Our target is a DUF7683 domain-containing protein from Flavobacterium, possibly just one domain of it.

Here is its sequence: MKPPIKIYNYVEEYHRHNDKLNREFDINEISIGVIKSFITPNLNDPELYSTYTIDQVAADKINKCLSKKISFDFDTYEYCFQRYGDYDE

And here is the nanobody we start from: QVQLQESGGGLVQAGGSLRLSCTTSGFTLNRGRISWFRQAPGEEREFVGEIKLLGGSTRYADSVKGRFTISRDNAKNTFYLQMNSLKTEDTAVYYCARVDERYGGNVSEDSFPWGQGTQVTVSS

Structure prediction before any mutation:
Amino acid sequence: MKPPIKIYNYVEEYHRHNDKLNREFDINEISIGVIKSFITPNLNDPELYSTYTIDQVAADKINKCLSKKISFDFDTYEYCFQRYGDYDE
Amino acid sequence: QVQLQESGGGLVQAGGSLRLSCTTSGFTLNRGRISWFRQAPGEEREFVGEIKLLGGSTRYADSVKGRFTISRDNAKNTFYLQMNSLKTEDTAVYYCARVDERYGGNVSEDSFPWGQGTQVTVSS
């Protein structure tokens, strides 16, 4: 399989009670190397390609790096870090 | 949004298995994720699970975790929902959709180009 031509990094906001995606926030202004200092990769996932739950500590650190802050509401939502790839056709 | 076609539904006894298919209309999906939903009569549509194109990682609703598996074929045109250990409460019309929300940050299921779905009926 070809590598992706570009990777996009998001914080995703999910409804806690039904697992439905509510919003996505583009956080590509933060390098993946910096994100790895907030979110530890699982053993077999060094590039954070899986879905990672964001806790309050990681959320605060992410917000400090963002020019446009995310208004986290952990009572209503669960938050995850997600990466997506664009591929050649 | 690209509309996808669901197929593979049918009648099965509890404890049985079915595999549903979600097929693009000749387009290769190159971004985002494919999500499965289901809806029983008189109920709201509920999330079942999803697969991302990057890395092929999956996520499932608690009610189906361990019983359902999402995968993609080698030709990259078809996504599968393998449903094992089926229960009568899994009876529903099943839908697949491509989820890509670059269009404004908010996600509204009502705006998805839903197909007709495929009926799964689990008898006791």

The site is a stretch of the target's strands and neighbouring loops. It offers tyrosines such as Y10, Y49 and Y84, the acidic E12 and E24, and accessible backbone at N22 and E24. Numbering is sequential along each chain. All structures and binding changes are computed predictions, not measurements.

## Variant 1: positions 52 and 54

We begin in CDR2, with K to T at position 52 and L to W at position 54. K52 hydrogen-bonds to target Q82 and the backbone of Y49 and R83, while L54 rests against target Y49 and R83 through G85. With these replacements installed, the binder is predicted to prove inferior. No reliable pose emerges. Threonine may be too short for lysine's bonds, or tryptophan too bulky.

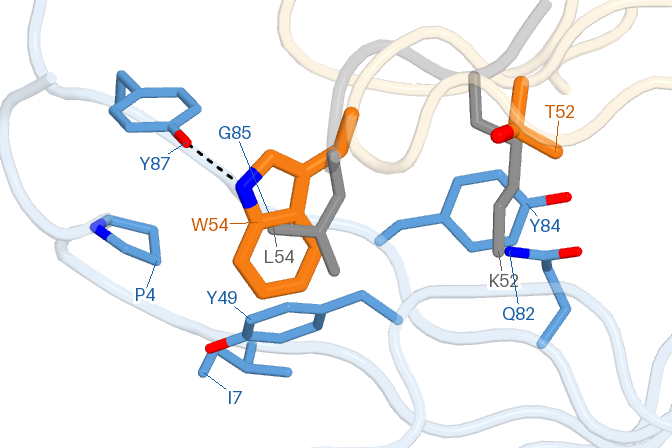
K to T at 52 and L to W at 54 near target Y49, Q82 and Y84, with old side chains gray, new ones orange and target residues blue. The close-ups each come from a single predicted structure, whose polar contacts are dashed; the description keeps to bonds found in a majority of the models.

## Variant 2: positions 50 and 55

Next come E to N at position 50 and G to Y at position 55. E50 only brushes target Y14 and Q82, and G55 grazes target Y49 and Y87. With this pair, predicted binding comes out weaker than for the start, still our working design. The binder's placement is uncertain, but the loop may need glycine's flexibility.

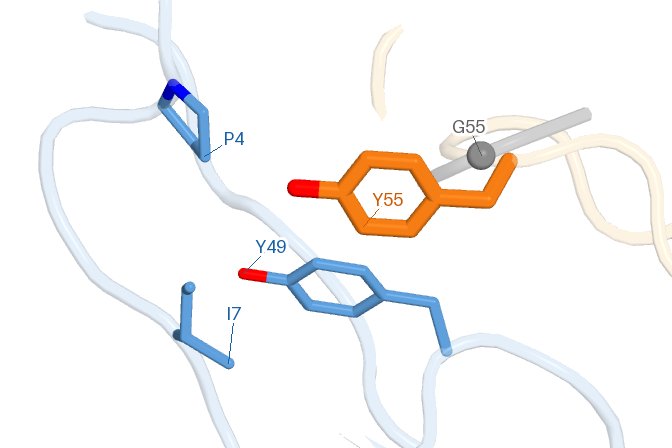
G to Y at 55, near target P4, I7 and Y49.

## Variant 3: positions 32 and 99

Now take G to E at position 32 in CDR1 and V to I at position 99 in CDR3. G32 grazes target Y84, and V99 has no lasting contact. Put simply, the pair is predicted to make this binder stick more tightly, so it becomes the working design.

E32 leans on target Y84, while I99 still has no partner. Binder L53 reaches target M1, S57 trades its bond to target Y49 for one to T51, and binder N30 loses its backbone bond to target Y87. Extra packing or better loop support could be responsible.

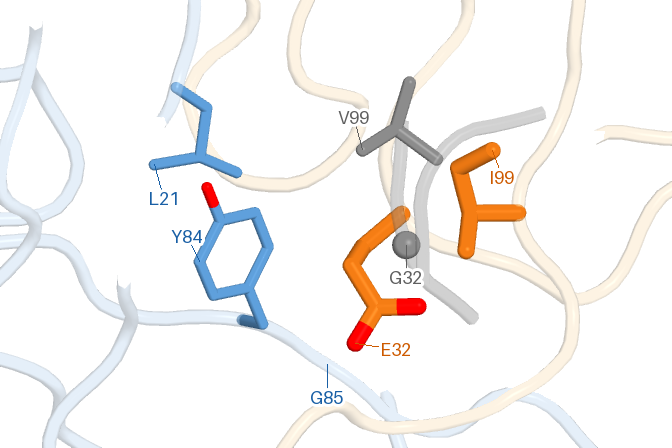
G to E at 32 and V to I at 99, with target L21, Y84 and G85.

## Variant 4: positions 33 and 109

Here we have R to N at position 33 and E to Y at position 109. R33 forms salt bridges with target E12 and E24 and hydrogen-bonds to Y84, while E109 pairs with target K20. With both installed, the binder is expected to prove far inferior. It finds no convincing pose, plausibly because neutral side chains cannot replace those charge pairs.

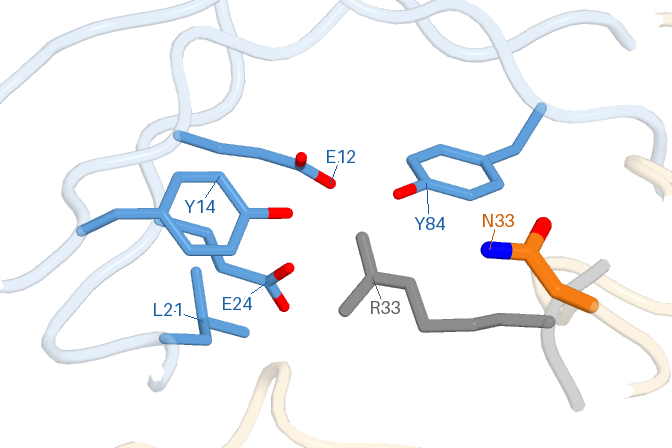
R to N at 33, near target E12, E24 and Y84.

## Variant 5: positions 52 and 59

Consider K to Y at position 52 and R to F at position 59. K52 bonds to target Y49, Q82 and R83, and R59 lies against target Y14 and bonds to the D19 backbone. With these rings, computed binding comes out far weaker than for the working design. No placement is dependable, though rigid rings probably cannot reproduce those hydrogen bonds.

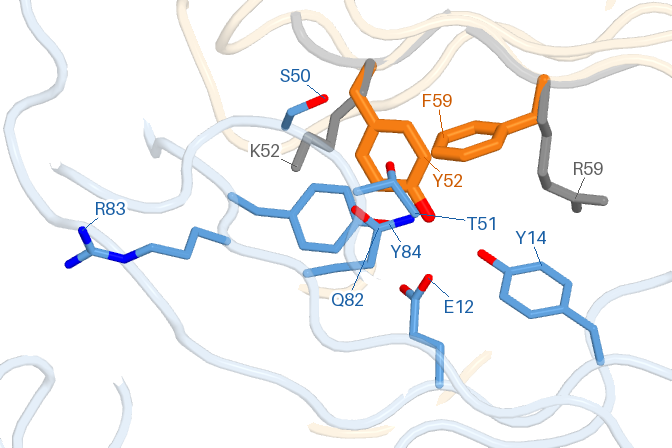
K to Y at 52 and R to F at 59, laid onto the earlier pose beside target Y14, Q82 and Y84.

## Variant 6: positions 54 and 104

What about L to I at position 54 and G to A at position 104? L54 sits against target Y49, R83 and Y84, and G104 skims target E24. Put simply, the binder is predicted to stick far less tightly. Without a trustworthy pose, we can only suspect that isoleucine branches in the wrong place or that alanine strains CDR3.

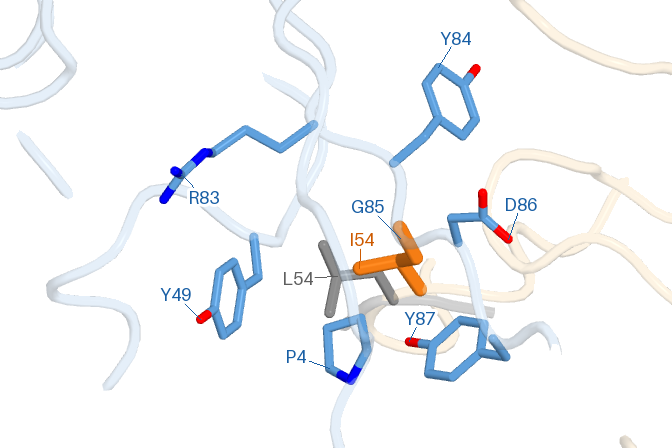
L to I at 54, laid onto the earlier pose beside target Y49, R83 and Y84.

## Variant 7: positions 59 and 106

This variant has R to H at position 59 and N to G at position 106. R59 contacts target Y14 and D19, and N106 rests on target R23. With these installed, the modelled binder proves inferior.

Neither new residue holds a contact, and the pose shifts. Binder R102 gains a salt bridge with target D19, but binder R33 loses its bridge to target E12. The shorter side chains probably cannot reach their former partners.

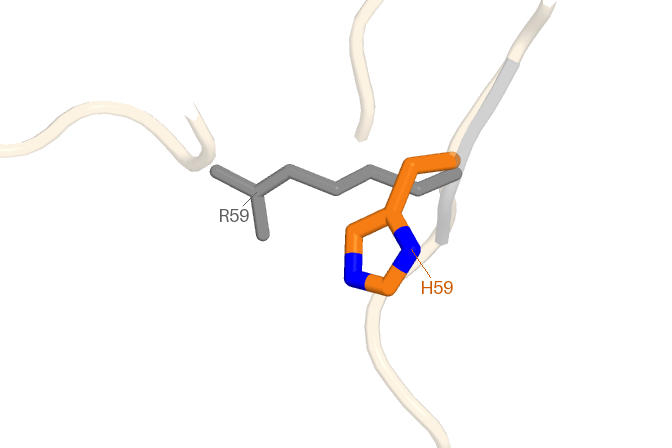
R to H at 59, with the old binder laid onto the new pose and no target residue close enough to draw.

## Variant 8: positions 33 and 105

Next are R to T at position 33 and G to V at position 105. R33 bridges to target E12 and E24, and G105 bonds backbone to backbone with that same E24. With these replacements, predicted binding comes out far weaker. The pose is unresolved, and lost charge or disturbed backbone pairing could each explain it.

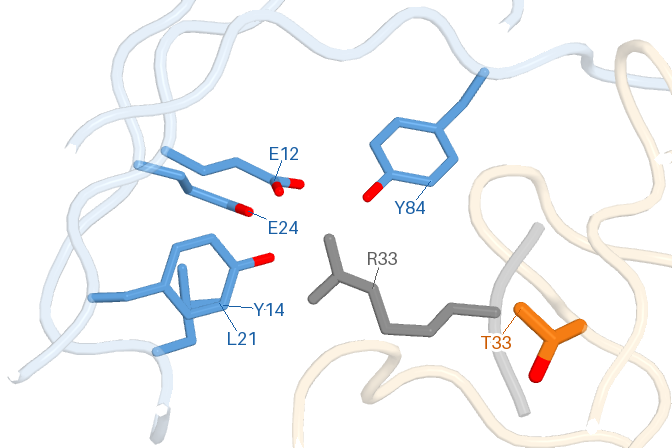
R to T at 33, near target E12, E24 and Y84.

## Variant 9: positions 28 and 54

Now we have T to D at position 28 and L to W at position 54. T28 has no regular partner, while L54 nestles against target Y49, R83 and Y84. Put simply, the pair is expected to make the binder stick far less tightly. No clear pose appears. Tryptophan at 54 has now featured in two setbacks, which suggests crowding without isolating it.

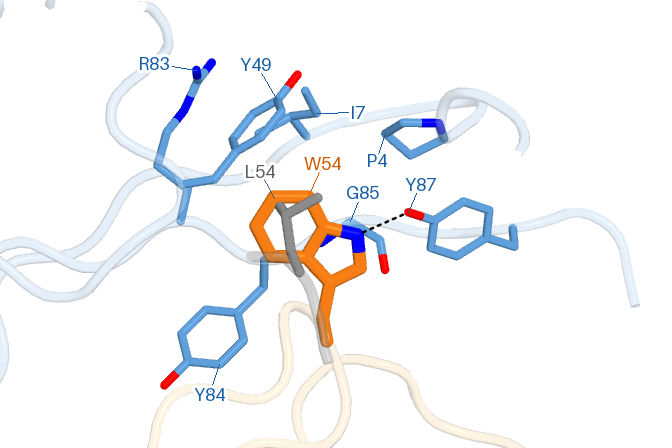
L to W at 54, near target Y49, R83 and Y84.

## Variant 10: positions 55 and 57

Take G to L at position 55 and S to G at position 57. G55 grazes target Y49, and S57 hydrogen-bonds to target T51. With both installed, the binder is predicted to prove far inferior. Its position is uncertain, but losing serine's hydroxyl and moving the glycine may unsettle CDR2.

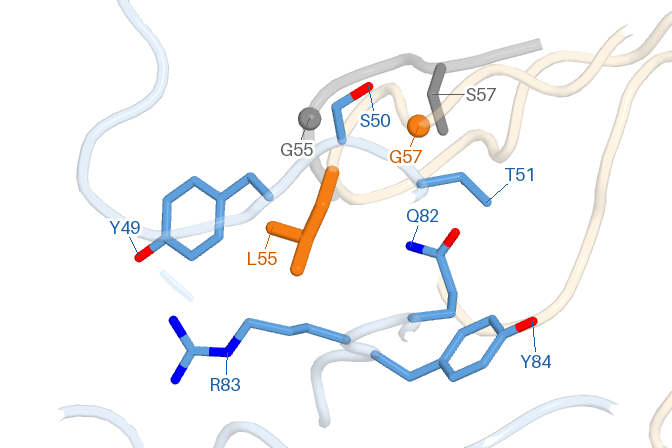
G to L at 55 and S to G at 57, near target Y49, S50 and T51.

## Variant 11: positions 52 and 55

Here come K to M at position 52 and G to W at position 55. K52 bonds to target Y49, Q82 and R83, while G55 just meets Y49. With this pair, modelled binding comes out far weaker than for the working design. There is no reliable pose to inspect. Methionine approaches lysine's length but lacks its amine, so the lost bonds may matter, as may tryptophan's bulk.

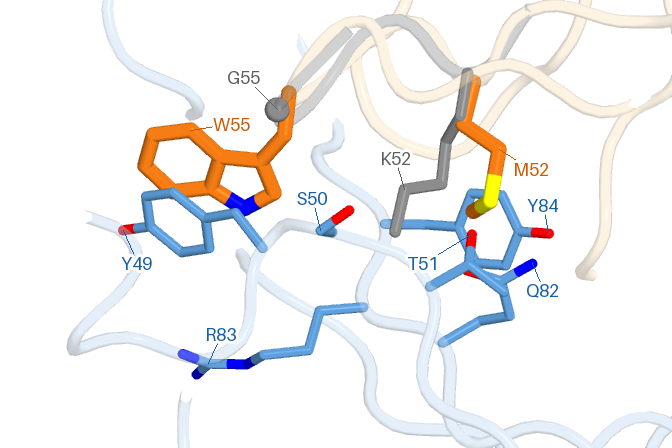
K to M at 52 and G to W at 55, laid onto the earlier pose beside target Y49, Q82 and R83.

## Variant 12: positions 105 and 106

In CDR3, we have G to D at position 105 and N to V at position 106. G105 pairs with the backbone of target E24, and N106 touches target R23. Put simply, the binder is predicted to hold on far less tightly. It cannot be placed with confidence. One possibility is that aspartate is repelled by target E24.

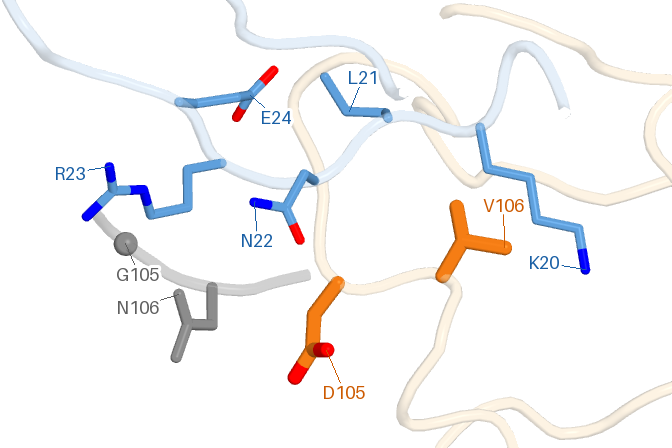
G to D at 105 and N to V at 106, laid onto the earlier pose beside target N22, R23 and E24.

## Variant 13: positions 57 and 106

Next, S to E at position 57 accompanies N to T at position 106. The old residues contact target T51 and R23, respectively. With these installed, the binder is expected to prove far inferior. No dependable contacts are available to explain this, though glutamate may be too long for serine's place.

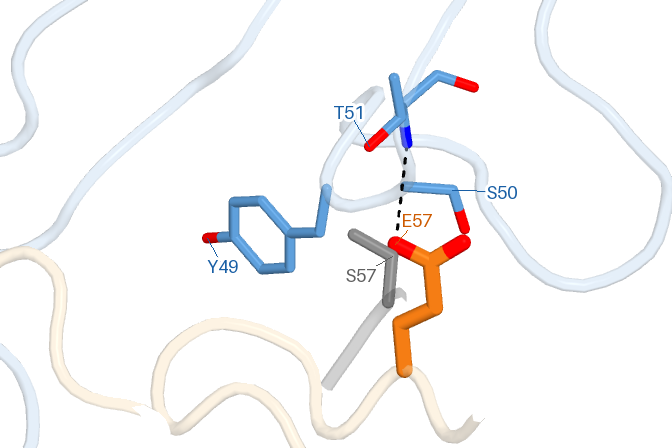
S to E at 57, near target Y49, S50 and T51.

## Variant 14: positions 101 and 102

Consider E to P at position 101 and R to T at position 102. E101 has no steady partner, and R102 lies against target Y8 and Y10. With this pair, predicted binding comes out stronger than for the working design, and we carry both forward.

P101 sits against target Y10 and Y84, while T102 hydrogen-bonds to target E24 through both backbone and side chain. Binder E32 loosens its contact with target Y84. Proline's ring suits aromatic surfaces and threonine's hydroxyl suits a carboxylate, so either may contribute.

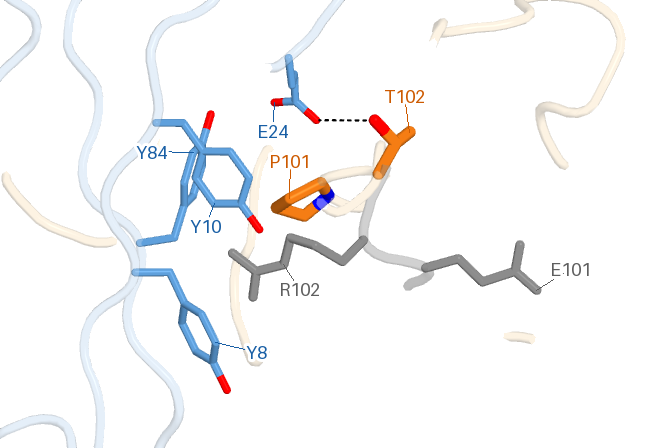
E to P at 101 and R to T at 102, with target Y8, Y10, E24 and Y84.

## Variant 15: positions 32 and 106

Now E to G at position 32 restores the starting residue, alongside N to V at position 106. E32 by now only brushes target Y84, and N106 rests on target R23. Put simply, the pair is predicted to make this binder stick far more tightly, and both enter the working design.

Each position keeps its partner. Binder N30 swaps a hydrogen bond for packing at target Y87, and binder D62 gains a backbone hydrogen bond with target D19, despite their like charges. These contacts hardly explain so large a gain, though valine may favor a strand-like shape. Its success here also points suspicion at D105 in variant 12, albeit on a different background.

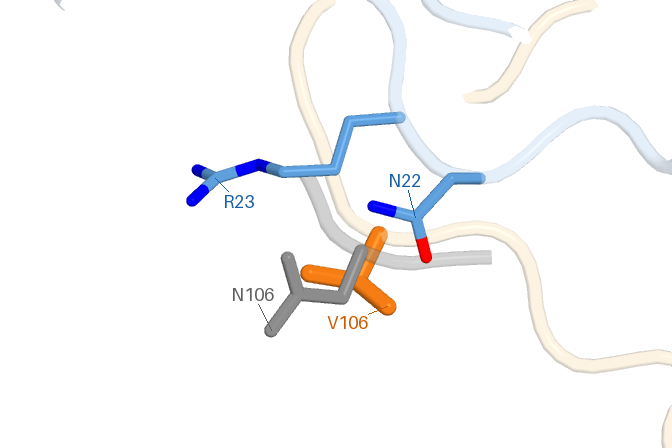
N to V at 106, beside target N22 and R23.

## Variant 16: positions 30 and 101

Here we have N to Y at position 30 and P to H at position 101. N30 leans on target Y87, and P101 on target Y10 and Y84. With these installed, the modelled binder proves far inferior.

Y30 only skims target G85 and Y87. H101 meets target Y8 and hydrogen-bonds to Y10 but leaves Y84, and binder S57 and D62 lose their bonds to the target. Losing the Y87 packing or proline's rigidity may outweigh the new contacts.

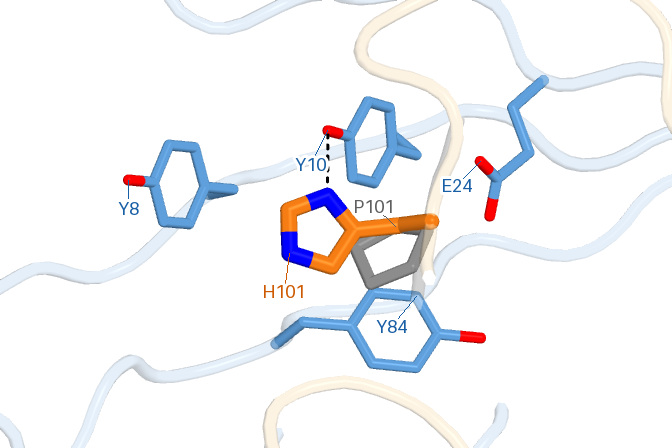
P to H at 101, with target Y8, Y10 and Y84.

## Variant 17: positions 103 and 104

Take Y to R at position 103 and G to H at position 104. Y103 lies against target Y8, while G104 grazes target Y10, E24 and D26. With this pair, computed binding comes out weaker than for the working design.

R103 gains a salt bridge and a backbone bond with target D26 but gives up Y8, and H104 makes only glancing contact. The aromatic packing or glycine's flexibility may be worth more than the added charge pair.

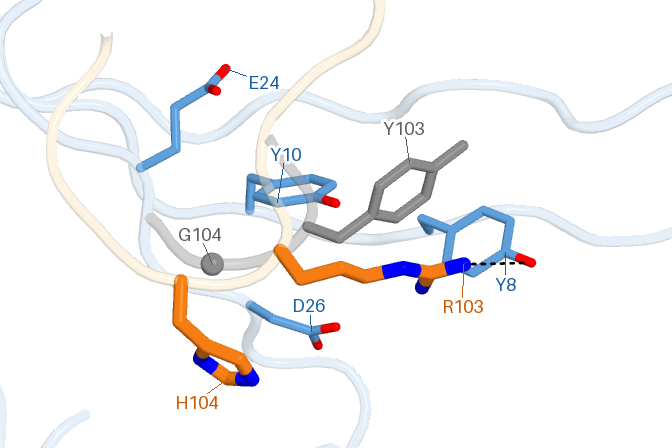
Y to R at 103 and G to H at 104, with target Y8, E24 and D26.

## What this target wants

The best design is variant 15, predicted to bind far better than the start, with a confidently modelled interface. Its net replacements are V to I at 99, E to P at 101, R to T at 102 and N to V at 106.

Here is its sequence: QVQLQESGGGLVQAGGSLRLSCTTSGFTLNRGRISWFRQAPGEEREFVGEIKLLGGSTRYADSVKGRFTISRDNAKNTFYLQMNSLKTEDTAVYYCARIDPTYGGVVSEDSFPWGQGTQVTVSS

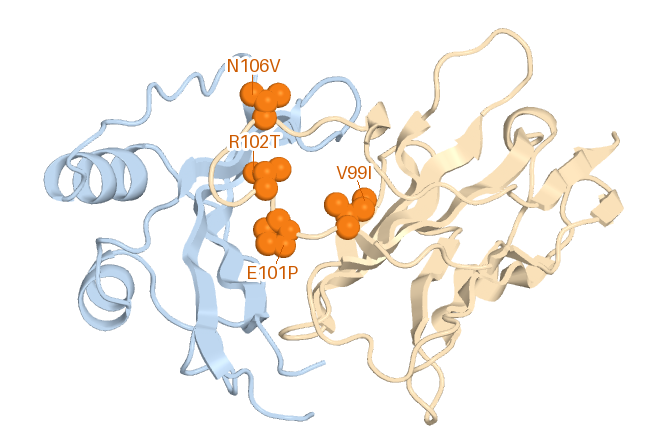
The final complex, with the target pale blue, the binder pale orange and side chains that differ from the start as orange spheres.

Because replacements come in pairs, preferences at single positions remain inferences. The predictions favor long, charged side chains at the binder's anchors: R33 for target E24, K52 for target Q82 and nearby backbone, R59 for target Y14 and D19, and E109 for target K20. They also favor leucine at 54 against target Y49 and Y84, a small hydroxyl at 57, and asparagine at 30 beside target Y87.

In CDR3, they favor proline at 101 and tyrosine at 103 against the target's tyrosines, a hydroxyl at 102 for target E24, and valine at 106 against target R23. On either side of that valine, binder G105 and V107 pair with the target's backbone.

The predictions discourage stripping the anchors of their charge, changing leucine's shape at 54, or putting side chains on the glycines at 55, 104 and 105.